# Mutations in a minibinder against a Campylobacter molybdenum-pterin-binding protein

The target was a Campylobacter molybdenum-pterin-binding protein, or possibly one domain of it: MIRARINEILQKDGIHSVGFIAGGIKLRGVFLQLSSELKVGSEVYVGFKSTDVLLSREALSGVSSENEIHGKIMSLSLGEILCTLRFEGKISFDVLISAHSAQELALREGDEVFAYISATAIYIEKYDND

The starting design was a 66-residue minibinder: MTLPEEFVRVFREEGEEAAKEFFREWMRQNPGYNFAQALRHKEEIKARFGDEHAKLFGLVVSFPSQ

In silico complex, binder last:
């Protein structure tokens, strides 16, 4: 789980665009509904599926996947079809990609990479309501 | 029944917490379910059954562990 603080909420027709600060970096999520008790300053835990992470060896520009995190591959398990890895940076998380893509990118433990997550892939796992 | 219809039925017959749990279990059984599908379903629920049901539906999508 990734601890985050809400720093912006924009709403139109029941759809919410929410800005977060997590680990000192900005994230953005889009949500079909936001709990009424959440406001700017609220602390939450956010998440996303390990399969929703795009990895690149280089920083990308002109892409719609707007959550960019620079970090390092701390562990990597390369199977015949699938590759799982632990990404660590300002925020840390697991990634699952195809073994073919991991081999094409020549990913190894210790490599510095960029991770991209779409705003529509973010969900809120829980929040403090005390 | 479609997902929107069944969600609303469970809400009306068994209450809010039952509807949430029904939808969470449904999503576990349907791992390909995505944001675009959920948006269309929320909009259908709003149009056919009203804001209350649509808001609860959206909360389950945005807060899948609560």
């Amino acid at each position: 789980m990734i601890r985050a603080r809400i720093n912006e909420i924009l709403q139109k027709d029941g759809i919410h665009s929410v800005g977060f600060i997590a680990g000192g970096i900005k994230l953005r999520g889009v949500f079909l509904q936001l709990s009424s008790e959440l406001k700017v300053g609220s602390e939450v835990y956010v998440g996303f599926k390990s399969t929703d992470v795009l990895l690149s060896r280089e920083a990308l520009s002109g892409v719609s996947s707007e959550n960019e995190i620079h970090g390092k591959i701390m562990s990597l398990s390369l199977g015949e079809i699938l590759c799982t890895l632990r990404f660590e940076g300002k925020i840390s998380f697991d990634v699952l990609i195809s073994a073919h893509s991991a081999q094409e990118l020549a990913l190894r433990e210790g490599d510095e990479v960029f991770a991209y997550i779409s705003a529509t892939a973010i969900y809120i796992e829980k929040y403090d309501n005390d | 029944m479609t997902l929107p219809e069944e969600f609303v039925r469970v809400f009306r017959e068994e209450g809010e917490e039952a509807a949430k749990e029904f939808f969470r279990e449904w999503m576990r059984q349907n791992p390909g379910y995505n944001f675009a599908q959920a948006l269309r379903h929320k909009e259908e629920i709003k149009a056919r059954f009203g804001d209350e049901h649509a808001k609860l539906f959206g909360l389950v999508v945005s807060f899948p562990s609560q």

The site on the target comprised strand residues Val30 and Phe31, the following loop from Leu32 to Leu38, and the segment from Thr120 to Tyr127, together with Gly14, Ile15 and Lys49. The binder met it with helices 3 and 4 and a C-terminal tail. All structures and binding effects described here were computed, not measured. Each trial mutated the binder and was compared with the baseline, the best design up to that point.

## Trial 1: Ala38→Phe/Ser65→Asp

Ala38, in helix 3, grazed target Leu32, while Ser65, in the tail, rested against target Glu125. The pair of mutations was predicted to be strongly deleterious, and no reliable binding mode emerged. Crowding by the ring or repulsion between the carboxylates could have been responsible.

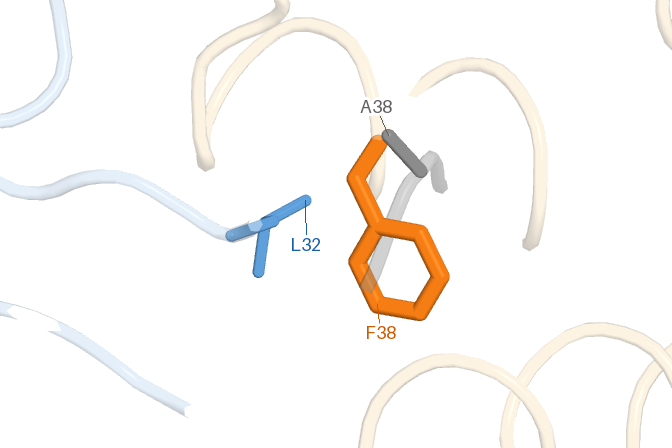
Ala38→Phe beside target Leu32, with the old side chain in gray, the new one in orange and the target in blue. Throughout, dashed lines are the polar contacts of just the one model drawn; only those that persist from model to model count as bonds in the text.

## Trial 2: Lys42→Phe/Gln66→Phe

Lys42, in helix 3, hydrogen-bonded to the backbone of target Gly14 and Leu32, and the terminal Gln66 lay against target Lys126 and Tyr127. Making both aromatic was predicted to be deleterious. The binder could not be placed with confidence, perhaps because a phenyl ring cannot supply lysine's hydrogen bonds, although either mutation may have contributed.

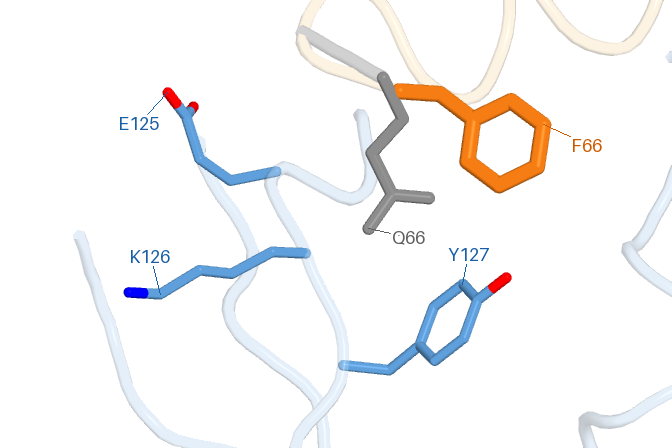
Gln66→Phe with target Glu125, Lys126 and Tyr127.

## Trial 3: Ser62→Met

Ser62, in helix 4, touched target Phe31, hydrogen-bonded to the backbone of target Leu32 and Gln33, and paired its own backbone with target Ile124. Methionine was predicted to be deleterious and left the complex uncertain. A long side chain without a hydroxyl probably suited this close approach poorly.

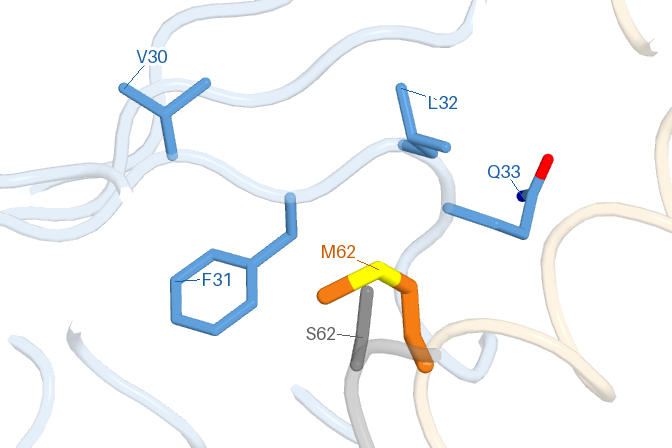
Ser62→Met with target Val30, Phe31, Leu32 and Gln33.

## Trial 4: Lys42→Leu

Leucine replaced the lysine that bridged the backbone of target Gly14 and Leu32. The predicted effect was strongly deleterious, with no dependable pose. This suggested that the lysine's amino group helped anchor helix 3 by donating hydrogen bonds to target carbonyls.

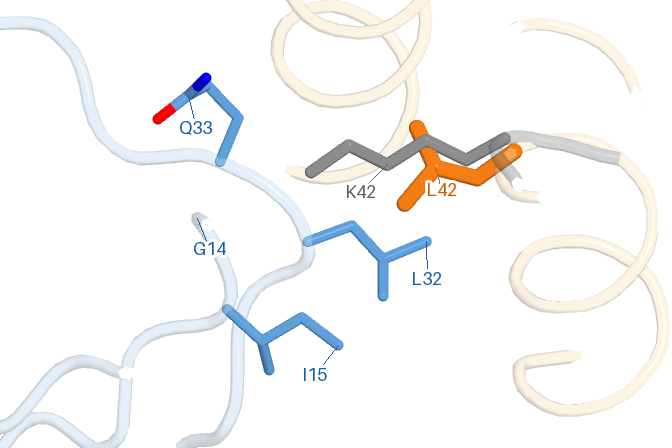
Lys42→Leu with target Gly14, Ile15, Leu32 and Gln33.

## Trial 5: Ala38→Asn

Ala38, in marginal contact with target Leu32, became asparagine. The mutation was predicted to be strongly deleterious, and the binder's placement was unresolved. There may have been little room beside this leucine for more than a methyl group.

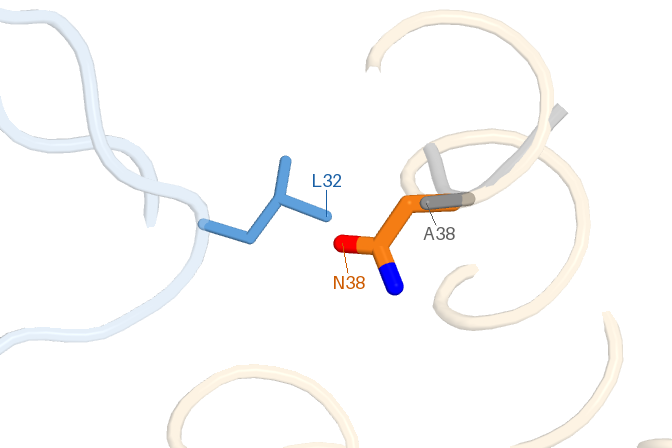
Ala38→Asn, laid onto the earlier design's pose, beside target Leu32.

## Trial 6: Phe63→Met

The tail residue Phe63 sat against target Leu34, Leu38, Ile124 and Tyr127. Methionine was predicted to be beneficial and entered the baseline. It kept the aliphatic partners and touched target Ser35 and Lys126 in place of Tyr127, while binder Ser62 lost its bond to target Gln33. A flexible nonpolar chain may have fitted this hydrophobic patch better than a rigid ring.

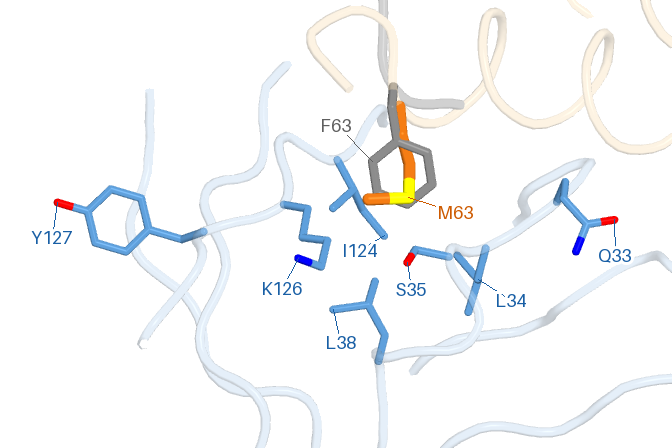
Phe63→Met among target residues including Leu34, Ser35, Leu38, Ile124, Lys126 and Tyr127.

## Trial 7: Lys42→Phe/Gln66→Ala

In the new baseline, Lys42 still bonded to target Gly14 and Leu32, and Gln66 touched target Lys126. Together, the replacements were predicted to be deleterious. Phe42 leaned on target Leu32 without the hydrogen bonds, binder Leu39 lost contact with that leucine, and Ala66 had no stable partner. Nonpolar contact seemed a poor substitute for the bonds, though the two mutations were not separated.

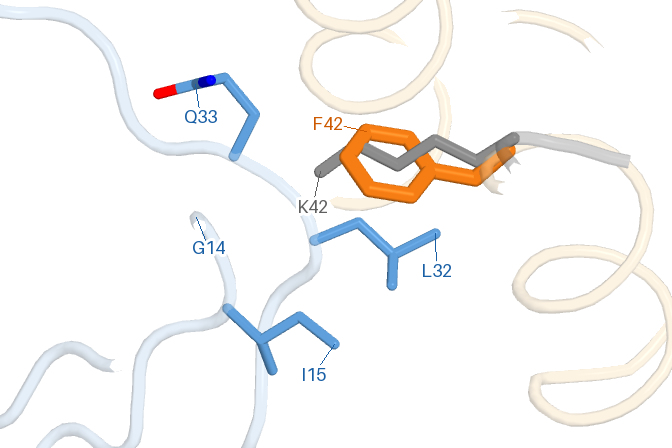
Lys42→Phe with target Gly14, Ile15, Leu32 and Gln33.

## Trial 8: Val61→Tyr

Val61, in helix 4, contacted target Leu32. Tyrosine at this position was predicted to be strongly beneficial and was carried forward. It touched the same leucine, and binder Phe35 gained a contact with target Phe31. The broad ring plausibly covered the leucine more fully and helped the neighbouring packing settle.

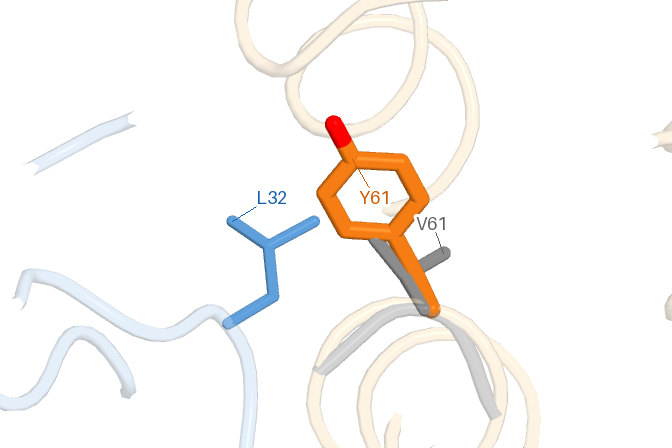
Val61→Tyr beside target Leu32.

## Trial 9: Phe35→Lys/Lys42→Leu

Phe35, in helix 3, nestled against target Val30, Phe31, Leu32 and Thr120, while Lys42 held the backbone of target Gly14 and Leu32. This combination was predicted to be strongly deleterious and yielded no convincing complex. Leucine at position 42 had already been costly alone, so any further penalty for putting a charge on a largely nonpolar surface remained an inference.

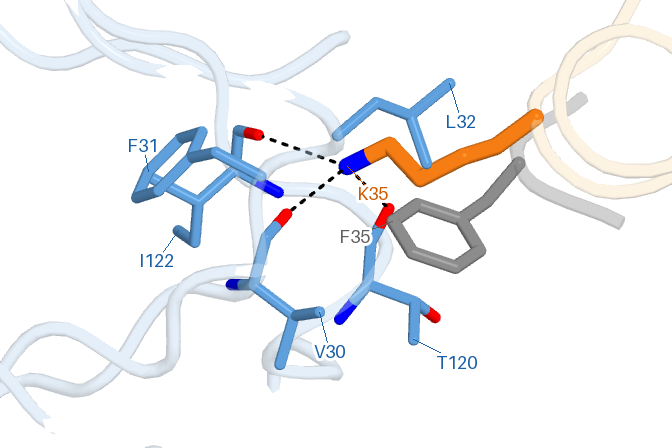
Phe35→Lys with target Val30, Phe31, Leu32, Thr120 and Ile122.

## Trial 10: Phe35→Tyr/Ser62→Glu

Phe35, on the patch around target Val30, gained a hydroxyl, and Ser62, bonded to target Leu32 and Ile124, became glutamate. The prediction was strongly deleterious, without a trustworthy pose. A bulky carboxylate near backbone carbonyls was a likely cause, but the tyrosine could not be excluded.

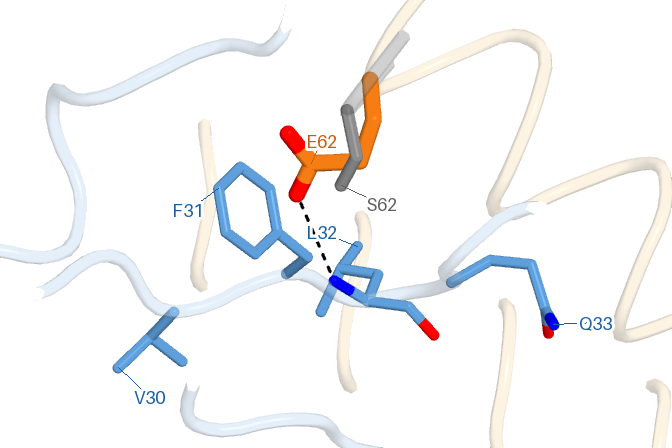
Ser62→Glu with target Val30, Phe31, Leu32 and Gln33.

## Trial 11: Leu39→Phe

Leu39, in helix 3, lay against target Leu32. Phenylalanine was predicted to be neutral and was not retained. The ring kept that contact and also reached target Ile15, suggesting that the position had room for extra bulk but gained little from it.

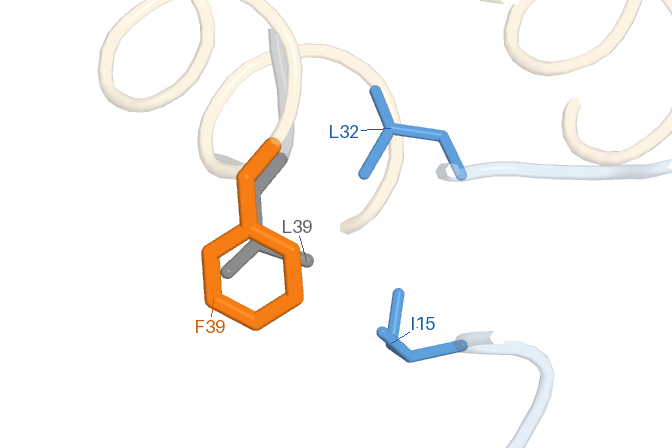
Leu39→Phe with target Ile15 and Leu32.

## Trial 12: Pro64→Met

Pro64, in the tail, rested on target Tyr123. Its replacement was predicted to be strongly deleterious. Met64 only brushed target Ile124, and binder Gln66 took up contact with the target tyrosine. Binder Leu59 exchanged target Leu34 for Ser35, and binder Phe35 lost target Phe31. Proline probably both stiffened the tail and offered a compact face to the aromatic ring.

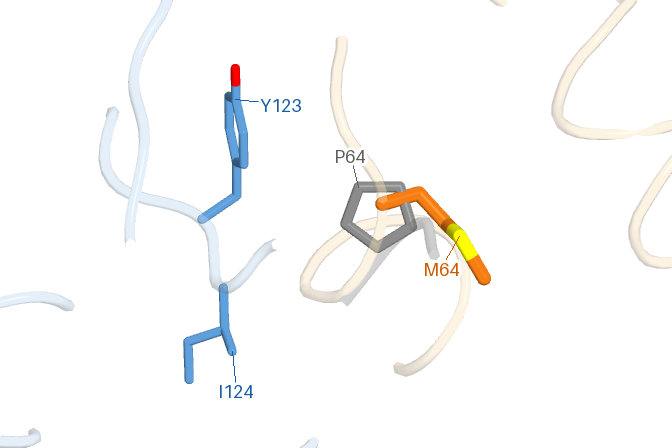
Pro64→Met with target Tyr123 and Ile124.

## Trial 13: Glu52→Asp

Glu52, in helix 4, had no persistent contact with the target. Shortening it was predicted to be neutral, and the baseline stood. Aspartate likewise found no partner, as might be expected of a change that conserved charge away from the interface.

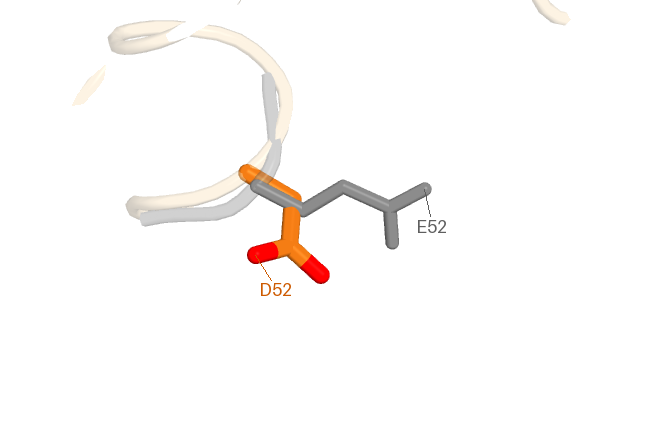
Glu52→Asp, with no target residue close enough to be drawn.

## Trial 14: Lys42→Ile

A β-branched side chain took the place of the lysine bonded to target Gly14 and Leu32. This was predicted to be strongly deleterious. Ile42 touched target Leu32 but made neither bond, and binder Phe35 and Lys55 parted from target Phe31 and Gln33, respectively. As with leucine and phenylalanine, the missing hydrogen-bond donor was the simplest explanation.

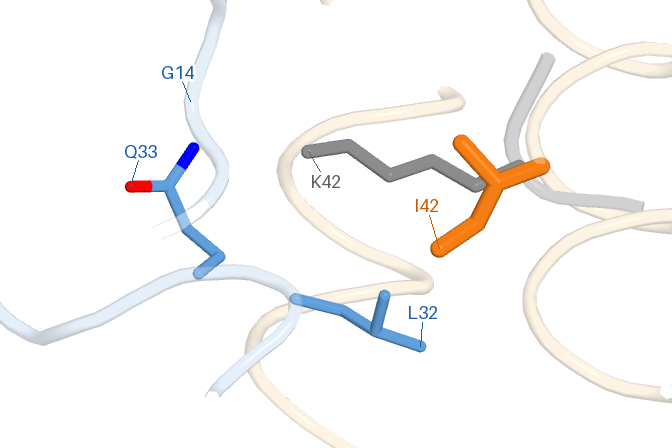
Lys42→Ile with target Gly14, Leu32 and Gln33.

## Trial 15: Ser62→Asn

Ser62 lay on target Phe31 and bonded to the backbone of target Leu32 and Ile124. Asparagine was predicted to be strongly deleterious. It bonded to the backbone of target Gln33 instead of Leu32 and kept the other interactions. Binder Leu59 gained target Ser35, but binder Met63 lost target Leu34 and Ser35, and binder Pro31 lost its backbone bond to target Lys49. Even a modestly larger polar group apparently disturbed the fit.

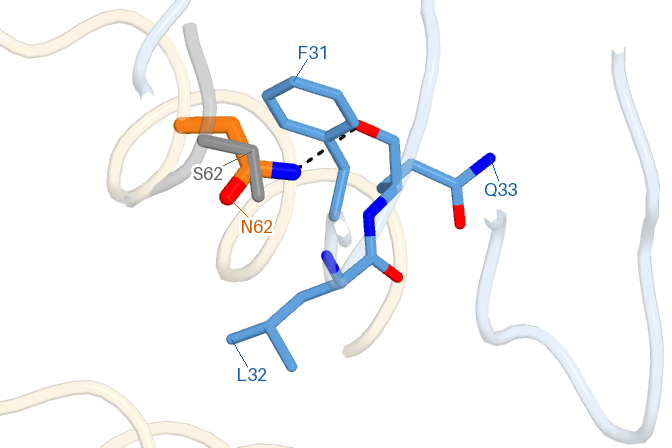
Ser62→Asn with target Phe31, Leu32 and Gln33.

## Trial 16: Arg40→Pro/Gln66→Thr

Arg40, in helix 3, had no lasting target contact, whereas Gln66 touched target Tyr127. The pair was predicted to be beneficial, and both mutations joined the baseline. Neither new residue engaged the target steadily, although binder Lys42 gained packing against target Leu32. Proline usually strains a helix and might have adjusted this one, but the contacts neither clearly explained the gain nor assigned it to one mutation.

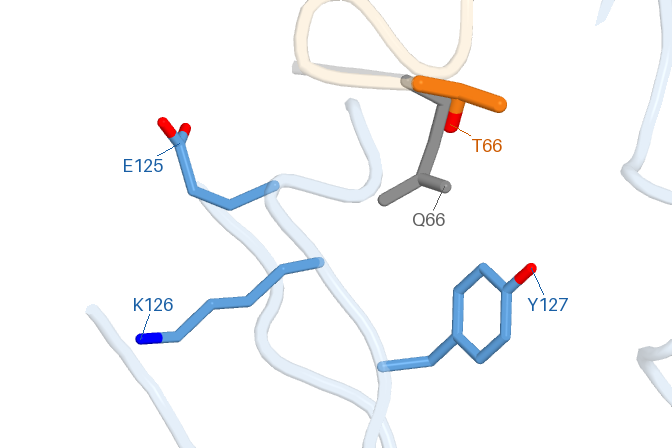
Gln66→Thr with target Glu125, Lys126 and Tyr127.

## Trial 17: Ala36→Ser

Ala36, in helix 3, made no regular contact with the target. Serine was predicted to be deleterious, though it made none either. Binder Met63 exchanged target Tyr127 for Glu125, binder Ser65 rearranged its bonds to that glutamate, and binder Tyr33 lost its backbone bond to target Lys49. The effect was presumably indirect, perhaps reflecting serine's lower helix propensity.

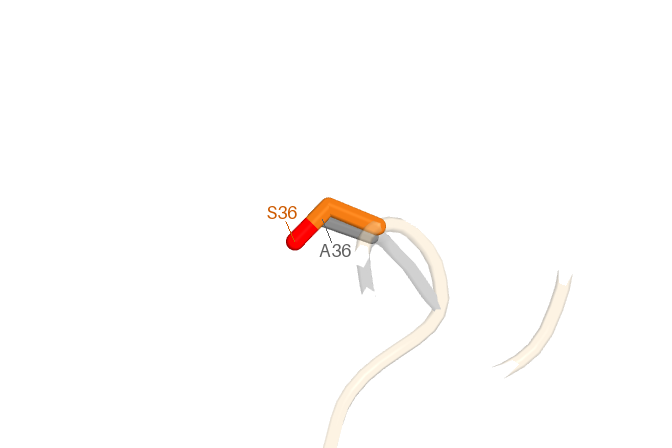
Ala36→Ser, with no target residue near enough to be shown.

## The final design and the target's preferences

The best design combined Arg40→Pro/Val61→Tyr/Phe63→Met/Gln66→Thr. Relative to the start, this set was predicted to be strongly beneficial, and the interface was modelled with confidence.

Its sequence was: MTLPEEFVRVFREEGEEAAKEFFREWMRQNPGYNFAQALPHKEEIKARFGDEHAKLFGLVYSMPST

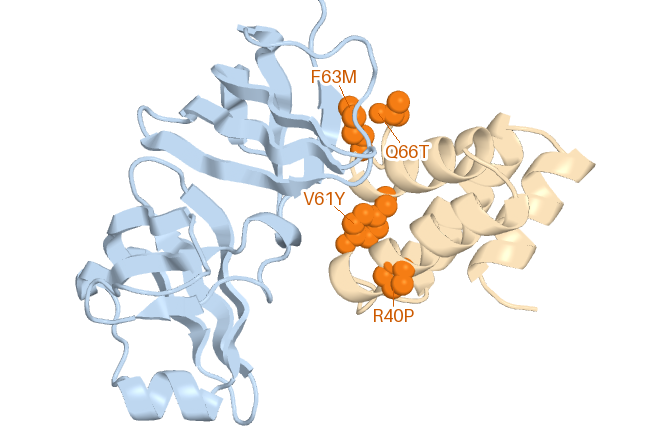
The final complex, with the target in pale blue, the binder in pale orange and the side chains that differ from the start as orange spheres.

The predictions favored a binder that surrounded target Leu32 with hydrophobic surface while hydrogen-bonding to its backbone. That surface came from binder Phe35, leucine or phenylalanine at position 39, and tyrosine in preference to valine at 61. The bonds came from the long donor side chain of binder Lys42, which also reached target Gly14, and from the small binder Ser62, whose backbone paired with target Ile124. In the tail, the predictions favored flexible Met63 against target Leu34, Leu38 and Ile124, followed by rigid Pro64 against target Tyr123.

They disfavored nonpolar replacements for binder Lys42, larger residues at 38 or 62, methionine at 64 and serine at 36. On this target, preserving the backbone hydrogen bonds appeared more valuable than adding contacts.